Q: How does a small binder hold a surface where exposed hydrophobic side chains sit among histidines, arginines and acids? The target is a glycerophosphodiester phosphodiesterase from Betaproteobacteria, and the binder is an 87-residue minibinder.

Target sequence: MLLLAHRGYHADTAENTMPAFEAAVKLGVDGIETDVRLSSDGLPVIIHERLTPHQRAVAGLTRRELERDLGHPVPVLAEILDAFPDVLWNVEIKNPEALPAALPVLMQFRHTRRLLLTSFRHDVVIAAAREIEIECGLLLAHRPLDAAAIIAGCINERRIRAIVWDYNIVDEAALRTVTVNGWSNYVYGALTHAEHQHCAGLGLAGLITDYPLHVLGRQAHVGEAGGVRSEG

Starting binder: MTDEEMQALADLLAQYLQDEVEFFYEELDDGDFDPDDVEDFDAEYDPEANALSIEFANEELEKYIAGYAFQALALGFELRLRLRRRR

Folding the sequences together gives this model.
Amino acid sequence: MLLLAHRGYHADTAENTMPAFEAAVKLGVDGIETDVRLSSDGLPVIIHERLTPHQRAVAGLTRRELERDLGHPVPVLAEILDAFPDVLWNVEIKNPEALPAALPVLMQFRHTRRLLLTSFRHDVVIAAAREIEIECGLLLAHRPLDAAAIIAGCINERRIRAIVWDYNIVDEAALRTVTVNGWSNYVYGALTHAEHQHCAGLGLAGLITDYPLHVLGRQAHVGEAGGVRSEG
Amino acid sequence: MTDEEMQALADLLAQYLQDEVEFFYEELDDGDFDPDDVEDFDAEYDPEANALSIEFANEELEKYIAGYAFQALALGFELRLRLRRRR
Repeated sequence: MLLLAHRGYHADTAENTMPAFEAAVKLGVDGIETDVRLSSDGLPVIIHERLTPHQRAVAGLTRRELERDLGHPVPVLAEILDAFPDVLWNVEIKNPEALPAALPVLMQFRHTRRLLLTSFRHDVVIAAAREIEIECGLLLAHRPLDAAAIIAGCINERRIRAIVWDYNIVDEAALRTVTVNGWSNYVYGALTHAEHQHCAGLGLAGLITDYPLHVLGRQAHVGEAGGVRSEG
Repeated sequence: MTDEEMQALADLLAQYLQDEVEFFYEELDDGDFDPDDVEDFDAEYDPEANALSIEFANEELEKYIAGYAFQALALGFELRLRLRRRR
């Protein structure tokens, strides 16, 4: 089971920032999940919310105006892929307007980075899968009526081979259907240690979490504090 | 499958798509969210064709629901999607 840091590791930093991604890499995660939207100056900016904390639409702001509103730097897609080459990048495309800006960047990196493109907009995922040779996955908002119908419906889209589940809608029978058909299951939204342990028993391809320490089994006190080491 | 079983599955599919309409307006739409936009969408089942006909006031919502067309077909249903203009 791959471990992905949801919007980086942001216990002590803002989500979806270079420090959060740096912290995730230092933690030793297998991958990082992040979110792409389109700014008014046409950049694939790294941000989850459509509105700033000041109720301003991201789509109506330049990257610089976003940074001013948020009070911290806002990366663009090329910067994060360039800076962190050794992780799986799960890139969530938030809406159709972001895809034309994201695709050229993903094309630039597709042979030197491990990439998984996902969206709740399945029309966006289909469009991406037809335009670029990277792995794609479907984010599900609700438990599907029949997981086999999803697989059958996407049989001709050879790049769509992953389903990404909210932990709260996960269904073990549906997960088995996906797996026996050679597709990959990912889960996000587990909160407690017990929920992370439950996910570890589901045969997932990956777990996308804000709490990677619940999987890594490390204590928060393990580190370089005071120069004391526990090695023999 | 009996006609009653097909009708029941069509009702489940319509409800599933209604839940996706609600999710779209709450989480995916870049416009201002208005709770009144999350009303039941107009889905009509034709048992002779095994088709769900759906009219949309929103082009982006139509595109979103169109992403389920092949899944619906695998369940035995054709989605017939039409854009309706609001005045």

A: It has to cover the greasy groups while leaving the charged ones a partner or access to water. The binder's first helix lies along target F120, R121 and A141 to L145, its second reaches from target R121 to G153, and the loop between them meets target R37, R50 and N95. None of these binders has been made or assayed, so all structures and outcomes are computed.

Q: The starting design is the running best. What about L12->V, F23->M, A74->P and L75->F? In the first helix, L12 touches target L145, and F23 covers target F120, A141 and H142. In the second, A74 meets target A149, and L75 meets target L145, D146 and A149.

A: Predicted binding is far weaker, and the mutant has no reliable placement. Proline probably disturbs the helix and methionine lacks the flat ring, but neither effect is isolated.

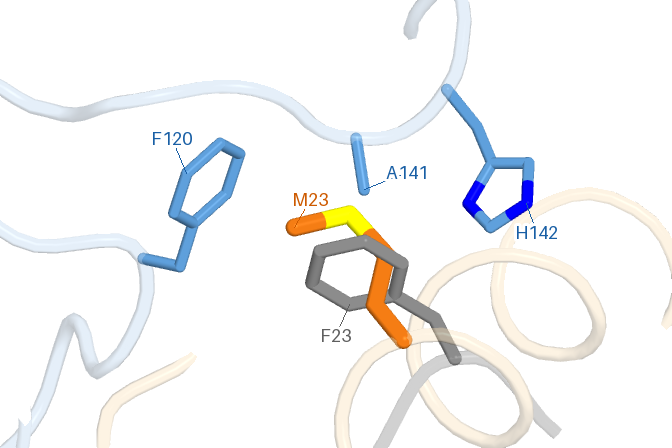
F23->M, overlaid on the running best's pose, near target F120, A141 and H142, with the old side chain gray, the new one orange and the target blue. These views use one predicted model apiece and draw its polar contacts as dashes; the description keeps to bonds found in a majority of the models.

Q: And L12->S, D19->N, F23->I and Q71->T? L12 and F23 start as before, first-helix D19 rests against target H142, and second-helix Q71 against target A149 and I150.

A: The set is predicted to be strongly deleterious. Its docking is too uncertain to assign contacts. Serine, asparagine and threonine all favor helices less than the residues they replace, which may contribute.

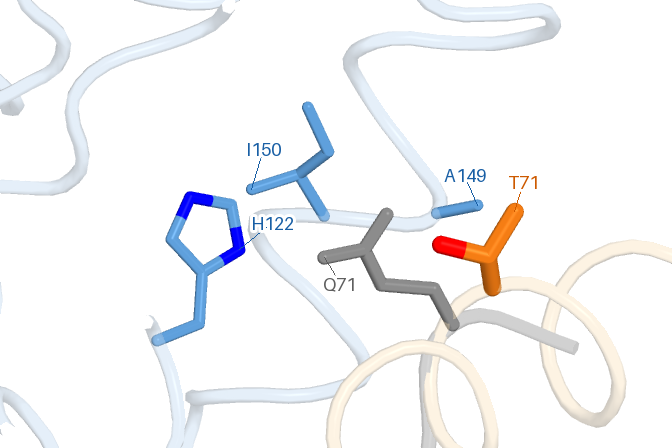
Q71->T, overlaid on the running best's pose, near target H122, A149 and I150.

Q: What happens with L13->Y, D19->E, F33->Y and Y64->L? First-helix L13 touches target L145, D19 target H142, and second-helix Y64 target R121, while loop residue F33 grazes target R50.

A: The modelled interface deteriorates sharply. Y13, E19 and L64 keep the same partners, but Y33 has no lasting contact. Binder Y16 loses target L145, Q71 loses target A149, and G31 loses its backbone hydrogen bond to target R50. Leucine may offer the arginine a poorer surface than a ring does.

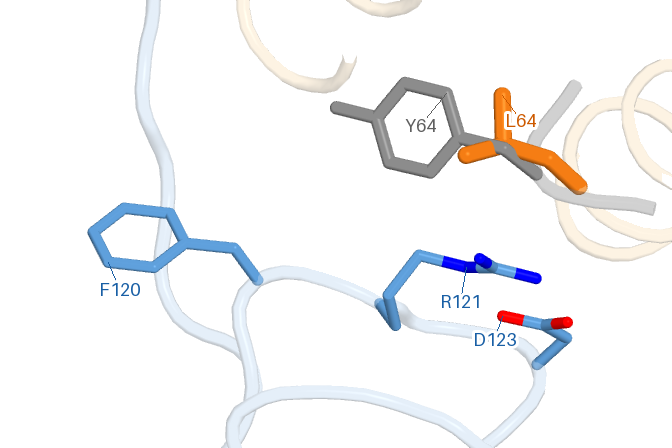
Y64->L beside target F120, R121 and D123.

Q: How about L28->F, D32->E, K63->Y and L75->Y? L28, in the first helix, lies against target F120 and R121, and L75 against target L145, D146 and A149. Loop residue D32 brushes target R50, and second-helix K63 brushes target R121 and D123.

A: Much weaker binding is predicted, with no dependable pose. Rings in place of the two leucines could crowd surfaces that already fit closely.

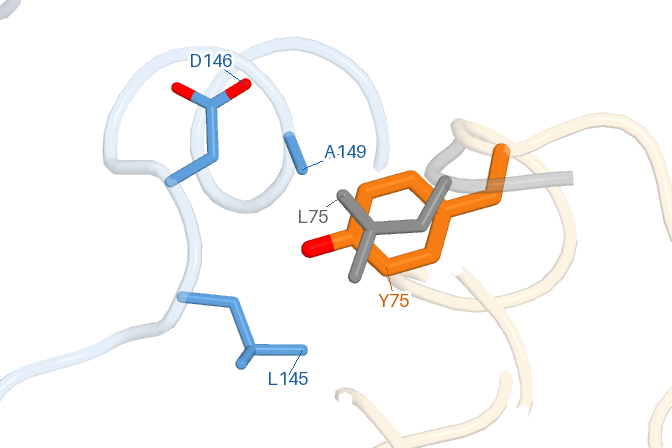
L75->Y beside target L145, D146 and A149.

Q: Take E20->Y, F24->D, F33->Y and Q71->G. In the first helix, E20 hydrogen-bonds to target H142 and F24 leans on target R121. F33 skims target R50, and Q71 touches target A149 and I150.

A: This combination is predicted to be highly deleterious, leaving the binder's position unresolved. It removes the histidine's carboxylate partner, takes a ring from the arginine and puts glycine in a helix, and any of these could be costly.

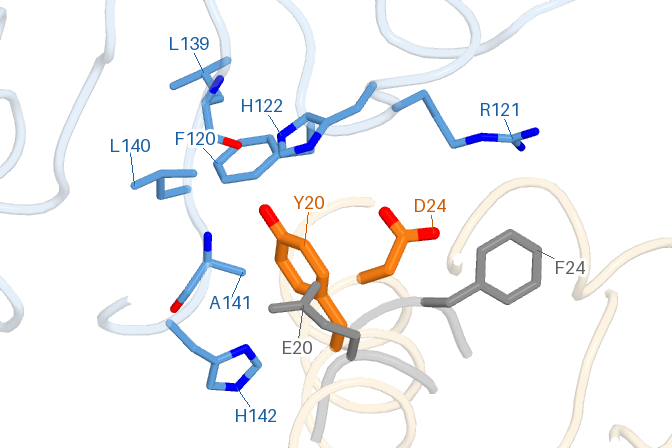
E20->Y and F24->D, overlaid on the running best's pose, near target F120, R121, A141 and H142.

Q: What of D19->Y, D30->Y, E60->G and K63->N? Loop residue D30 forms a salt bridge with target R37 and a hydrogen bond with target N95. Second-helix E60 pairs with target R121, and both acids lie near target E97. D19 touches target H142, and K63 grazes target R121 and D123.

A: Predicted binding falls a long way, and no trustworthy arrangement emerges. Tyrosine and glycine cannot form salt bridges, a loss that plausibly outweighs any relief of repulsion from target E97.

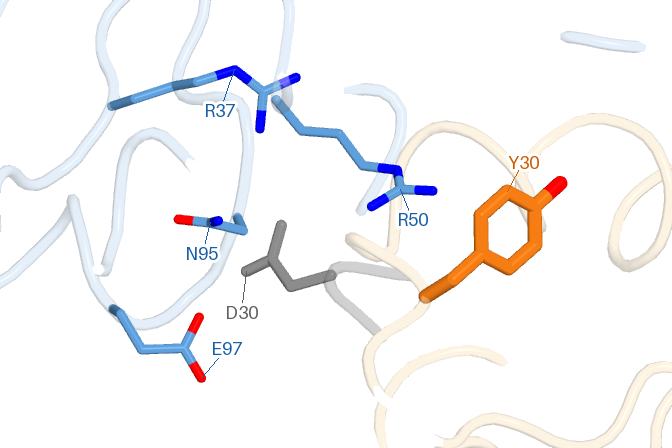
D30->Y, overlaid on the running best's pose, near target R37, R50, N95 and E97.

Q: Suppose the replacements are F33->Q, E60->D, Y64->E and F70->K. F33 lightly touches target R50, E60 and Y64 both engage target R121, and second-helix F70 rests on target G153.

A: The modelled interface is far worse, and the pose is uncertain. Glutamate beside an arginine sounds attractive, but target D123 is nearby too. Losing three aromatic side chains might also loosen the binder's own fold.

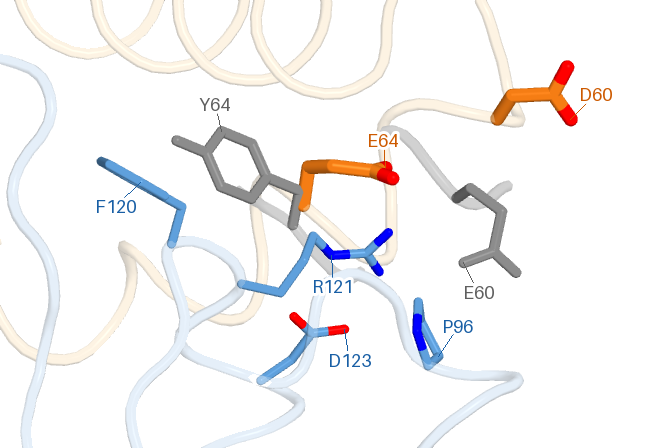
Y64->E and E60->D, overlaid on the running best's pose, near target P96, F120, R121 and D123.

Q: And L13->Q with A74->E, where L13 touches target L145 and A74 touches target A149?

A: Predicted binding is weaker. Q13 only grazes target L145, and binder L75 loses that residue. E74 reaches target A149 and A152. Elsewhere, binder Y16 gains target R143, F70 gains target C154, and Y68 hydrogen-bonds to the backbone of target F120. These additions apparently fail to repay putting polar groups against nonpolar surface.

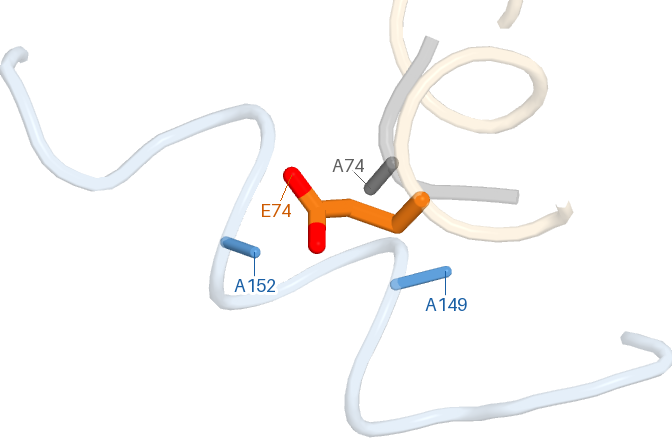
A74->E beside target A149 and A152.

Q: What follows from Y16->S, E20->D, F70->K and A74->G? First-helix Y16 spans target H142, P144 and L145, and E20 bonds to target H142. F70 and A74 meet target G153 and A149, respectively.

A: The replacements are predicted to be severely deleterious, and the binder finds no convincing position. Serine cannot cover what tyrosine does, and aspartate may fall short of the histidine, though their separate costs are unknown.

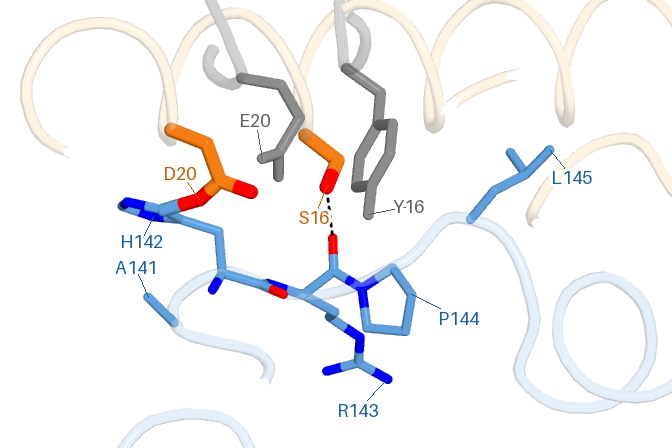
Y16->S and E20->D beside the target stretch from A141 to L145.

Q: Consider L12->A with E60->D. L12 touches target L145, and E60 makes its salt bridge with target R121.

A: The modelled interface deteriorates greatly. A12 still meets target L145, but binder Y16 no longer does, and D60 has only a glancing contact with target R121. Shortening both side chains seems to loosen two separate parts of this interface.

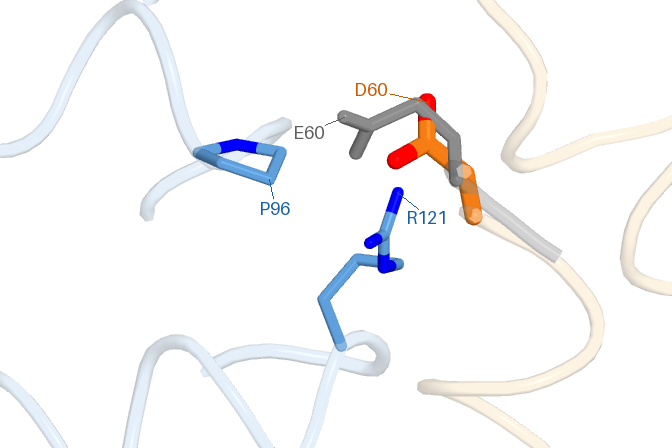
E60->D beside target P96 and R121.

Q: What if L12->A comes with Y64->F? The old residues lie against target L145 and R121, respectively.

A: Here too predicted binding is much weaker. Both new residues keep those partners, but binder L75 loses target L145, Q71 loses target A149, and the G31 bond to target R50 disappears. The helices may settle differently, although the contacts do not show which replacement is responsible.

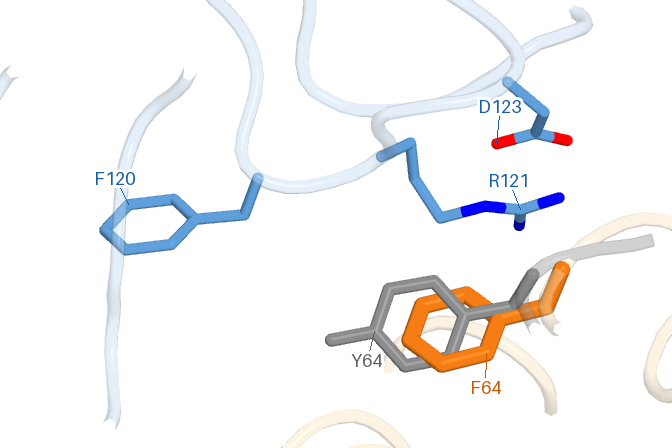
Y64->F beside target F120, R121 and D123.

Q: How do L13->R and L28->N fare? L13 meets target L145, and L28 meets target F120 and R121.

A: They are predicted to be very deleterious, with no credible docking. Both put a polar side chain where leucine covers a hydrophobic group, probably making burial less favorable.

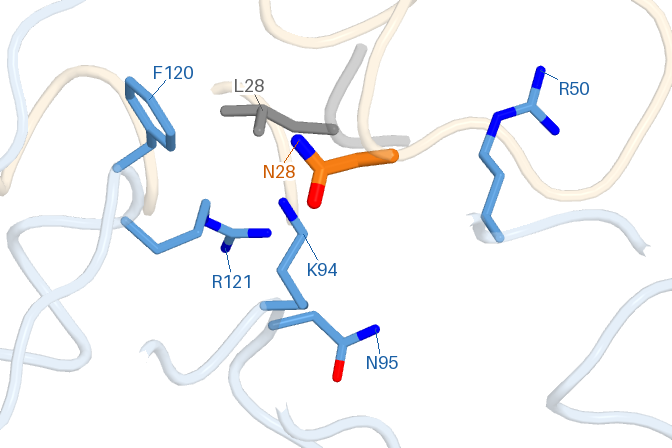
L28->N beside target R50, N95, F120 and R121.

Q: What about E20->V, F24->Y, Y64->L and L75->N? E20 bonds to target H142, F24 and Y64 touch target R121, and L75 touches target L145, D146 and A149.

A: The modelled interface deteriorates badly. Y24 and L64 stay against the arginine, but V20 only brushes the histidine and N75 makes no steady contact. Binder Y16 loses target L145 and G31 its bond to target R50, while Y68 gains one to the backbone of target F120. The lost histidine bond and leucine packing are likely contributors.

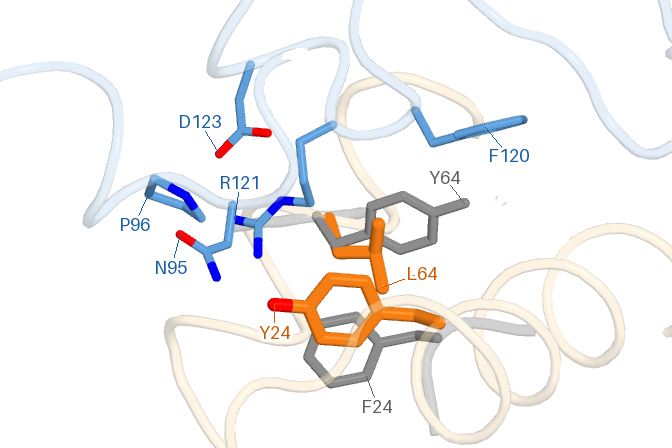
Y64->L and F24->Y beside target N95, P96, F120, R121 and D123.

Q: And D19->K with Y64->F, where D19 rests against target H142 and Y64 against target R121?

A: Predicted binding is stronger, and this mutant becomes the running best. K19 and F64 keep the same partners, and binder F70 gains target I126. However, Y16 loses target H142, Q71 loses target A149, and G31 loses its bond to target R50, so the contacts do not readily explain the gain. Lysine may suit the helix better or relieve repulsion from neighboring E20. Since Y64->F fares poorly alongside L12->A, its effect cannot be assumed favorable on its own.

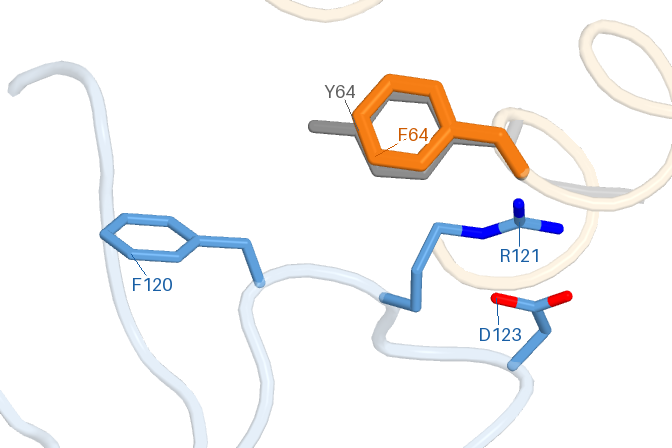
Y64->F beside target F120, R121 and D123.

Q: With K19 and F64 carried forward, what do L12->A, A14->M, V38->I and F70->G do? L12 touches target L145, and F70 touches target I126 and G153. First-helix A14 and loop residue V38 have no steady target contact.

A: Together they are predicted to be beneficial, and all four enter the running best. A12 still meets target L145, M14 and I38 stay off the interface, and G70 only skims target A149 and G153. Binder Q71 regains target A149, perhaps because the helix sits differently without the ring. No replacement can take sole credit, and the contrast with earlier A12 mutants suggests that context matters.

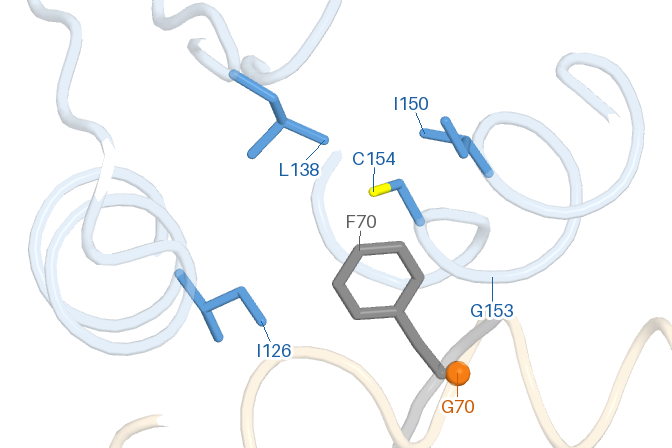
F70->G beside target I126, I150, G153 and C154.

Q: From there, what about K19->L, F23->I, G31->Y and L75->W? K19 touches target H142, F23 covers target F120, A141 and H142, loop residue G31 grazes target R50, and L75 now meets just target A149.

A: Far weaker binding is predicted, without a well-defined pose. Isoleucine lacks the broad ring, tryptophan may be too bulky, and tyrosine could restrict a loop that relies on glycine's flexibility.

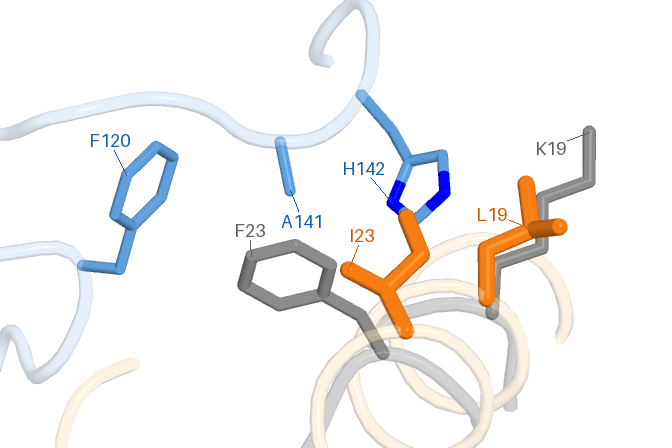
F23->I and K19->L, overlaid on the running best's pose, near target F120, A141 and H142.

Q: How about D36->E and E60->D? Loop residue D36 has no lasting target contact, and E60 pairs with target R121 near target E97.

A: The pair is predicted to be neutral, so the running best stands. E36 stays off the target. D60 keeps the salt bridge and adds a hydrogen bond with target R121 involving the backbone. The shorter acid apparently can reach in this background, unlike in the earlier L12->A pairing.

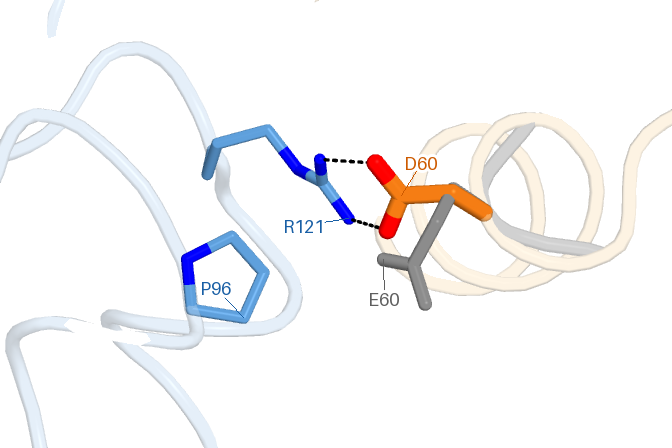
E60->D beside target P96 and R121.

Q: And E60->D with Y68->F? E60 pairs with target R121, and second-helix Y68 rests against target H122.

A: Predicted binding is essentially unchanged, and neither replacement is kept. D60 makes the same bonds as in the previous mutant, F68 stays against target H122, and binder Y16 loses target P144. The hydroxyl at position 68 appears dispensable here.

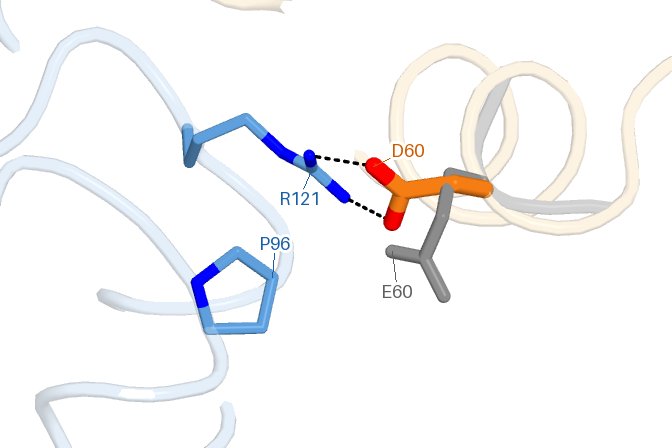
E60->D beside target P96 and R121.

Q: Which design comes out best overall?

A: The one carrying L12->A, A14->M, D19->K, V38->I, Y64->F and F70->G. Its modelled interface is confident and improves on the start.

Final binder: MTDEEMQALADALMQYLQKEVEFFYEELDDGDFDPDDIEDFDAEYDPEANALSIEFANEELEKFIAGYAGQALALGFELRLRLRRRR

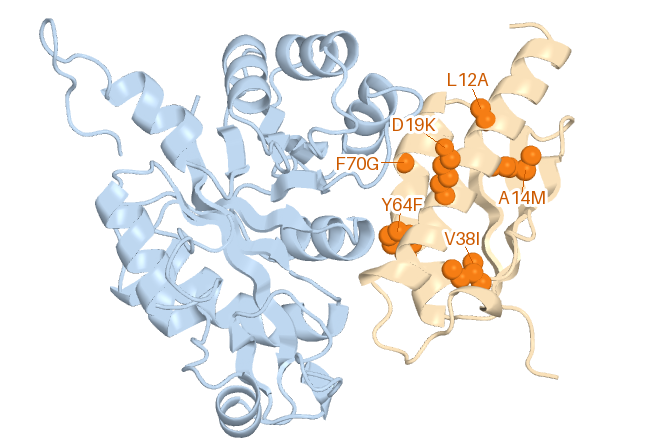
The whole final complex, with the target pale blue, the binder pale orange and side chains that differ from the start shown as orange spheres.

Q: What does this target want from a binder?

A: The predictions favor nonpolar cover with well-placed acids, though every inference rests on combined replacements. Binder F23 and L28 cover target F120, L13 and Y16 cover target L145, and Q71, A74 and L75 lie against target A149. Rings at binder positions 64 and 68 meet target R121 and H122, and need no hydroxyl. Among the acids, E20 bonds to target H142, D30 to target R37 and N95, and position 60 pairs with target R121, where aspartate serves only in some backgrounds. Lysine at 19 and small residues at 12 and 70 are favored in the final combination.

The predictions argue against removing those acids, losing the rings at binder positions 16, 23 or 64, making the leucines at 13, 28 or 75 polar or bulkier, and putting proline in the second helix.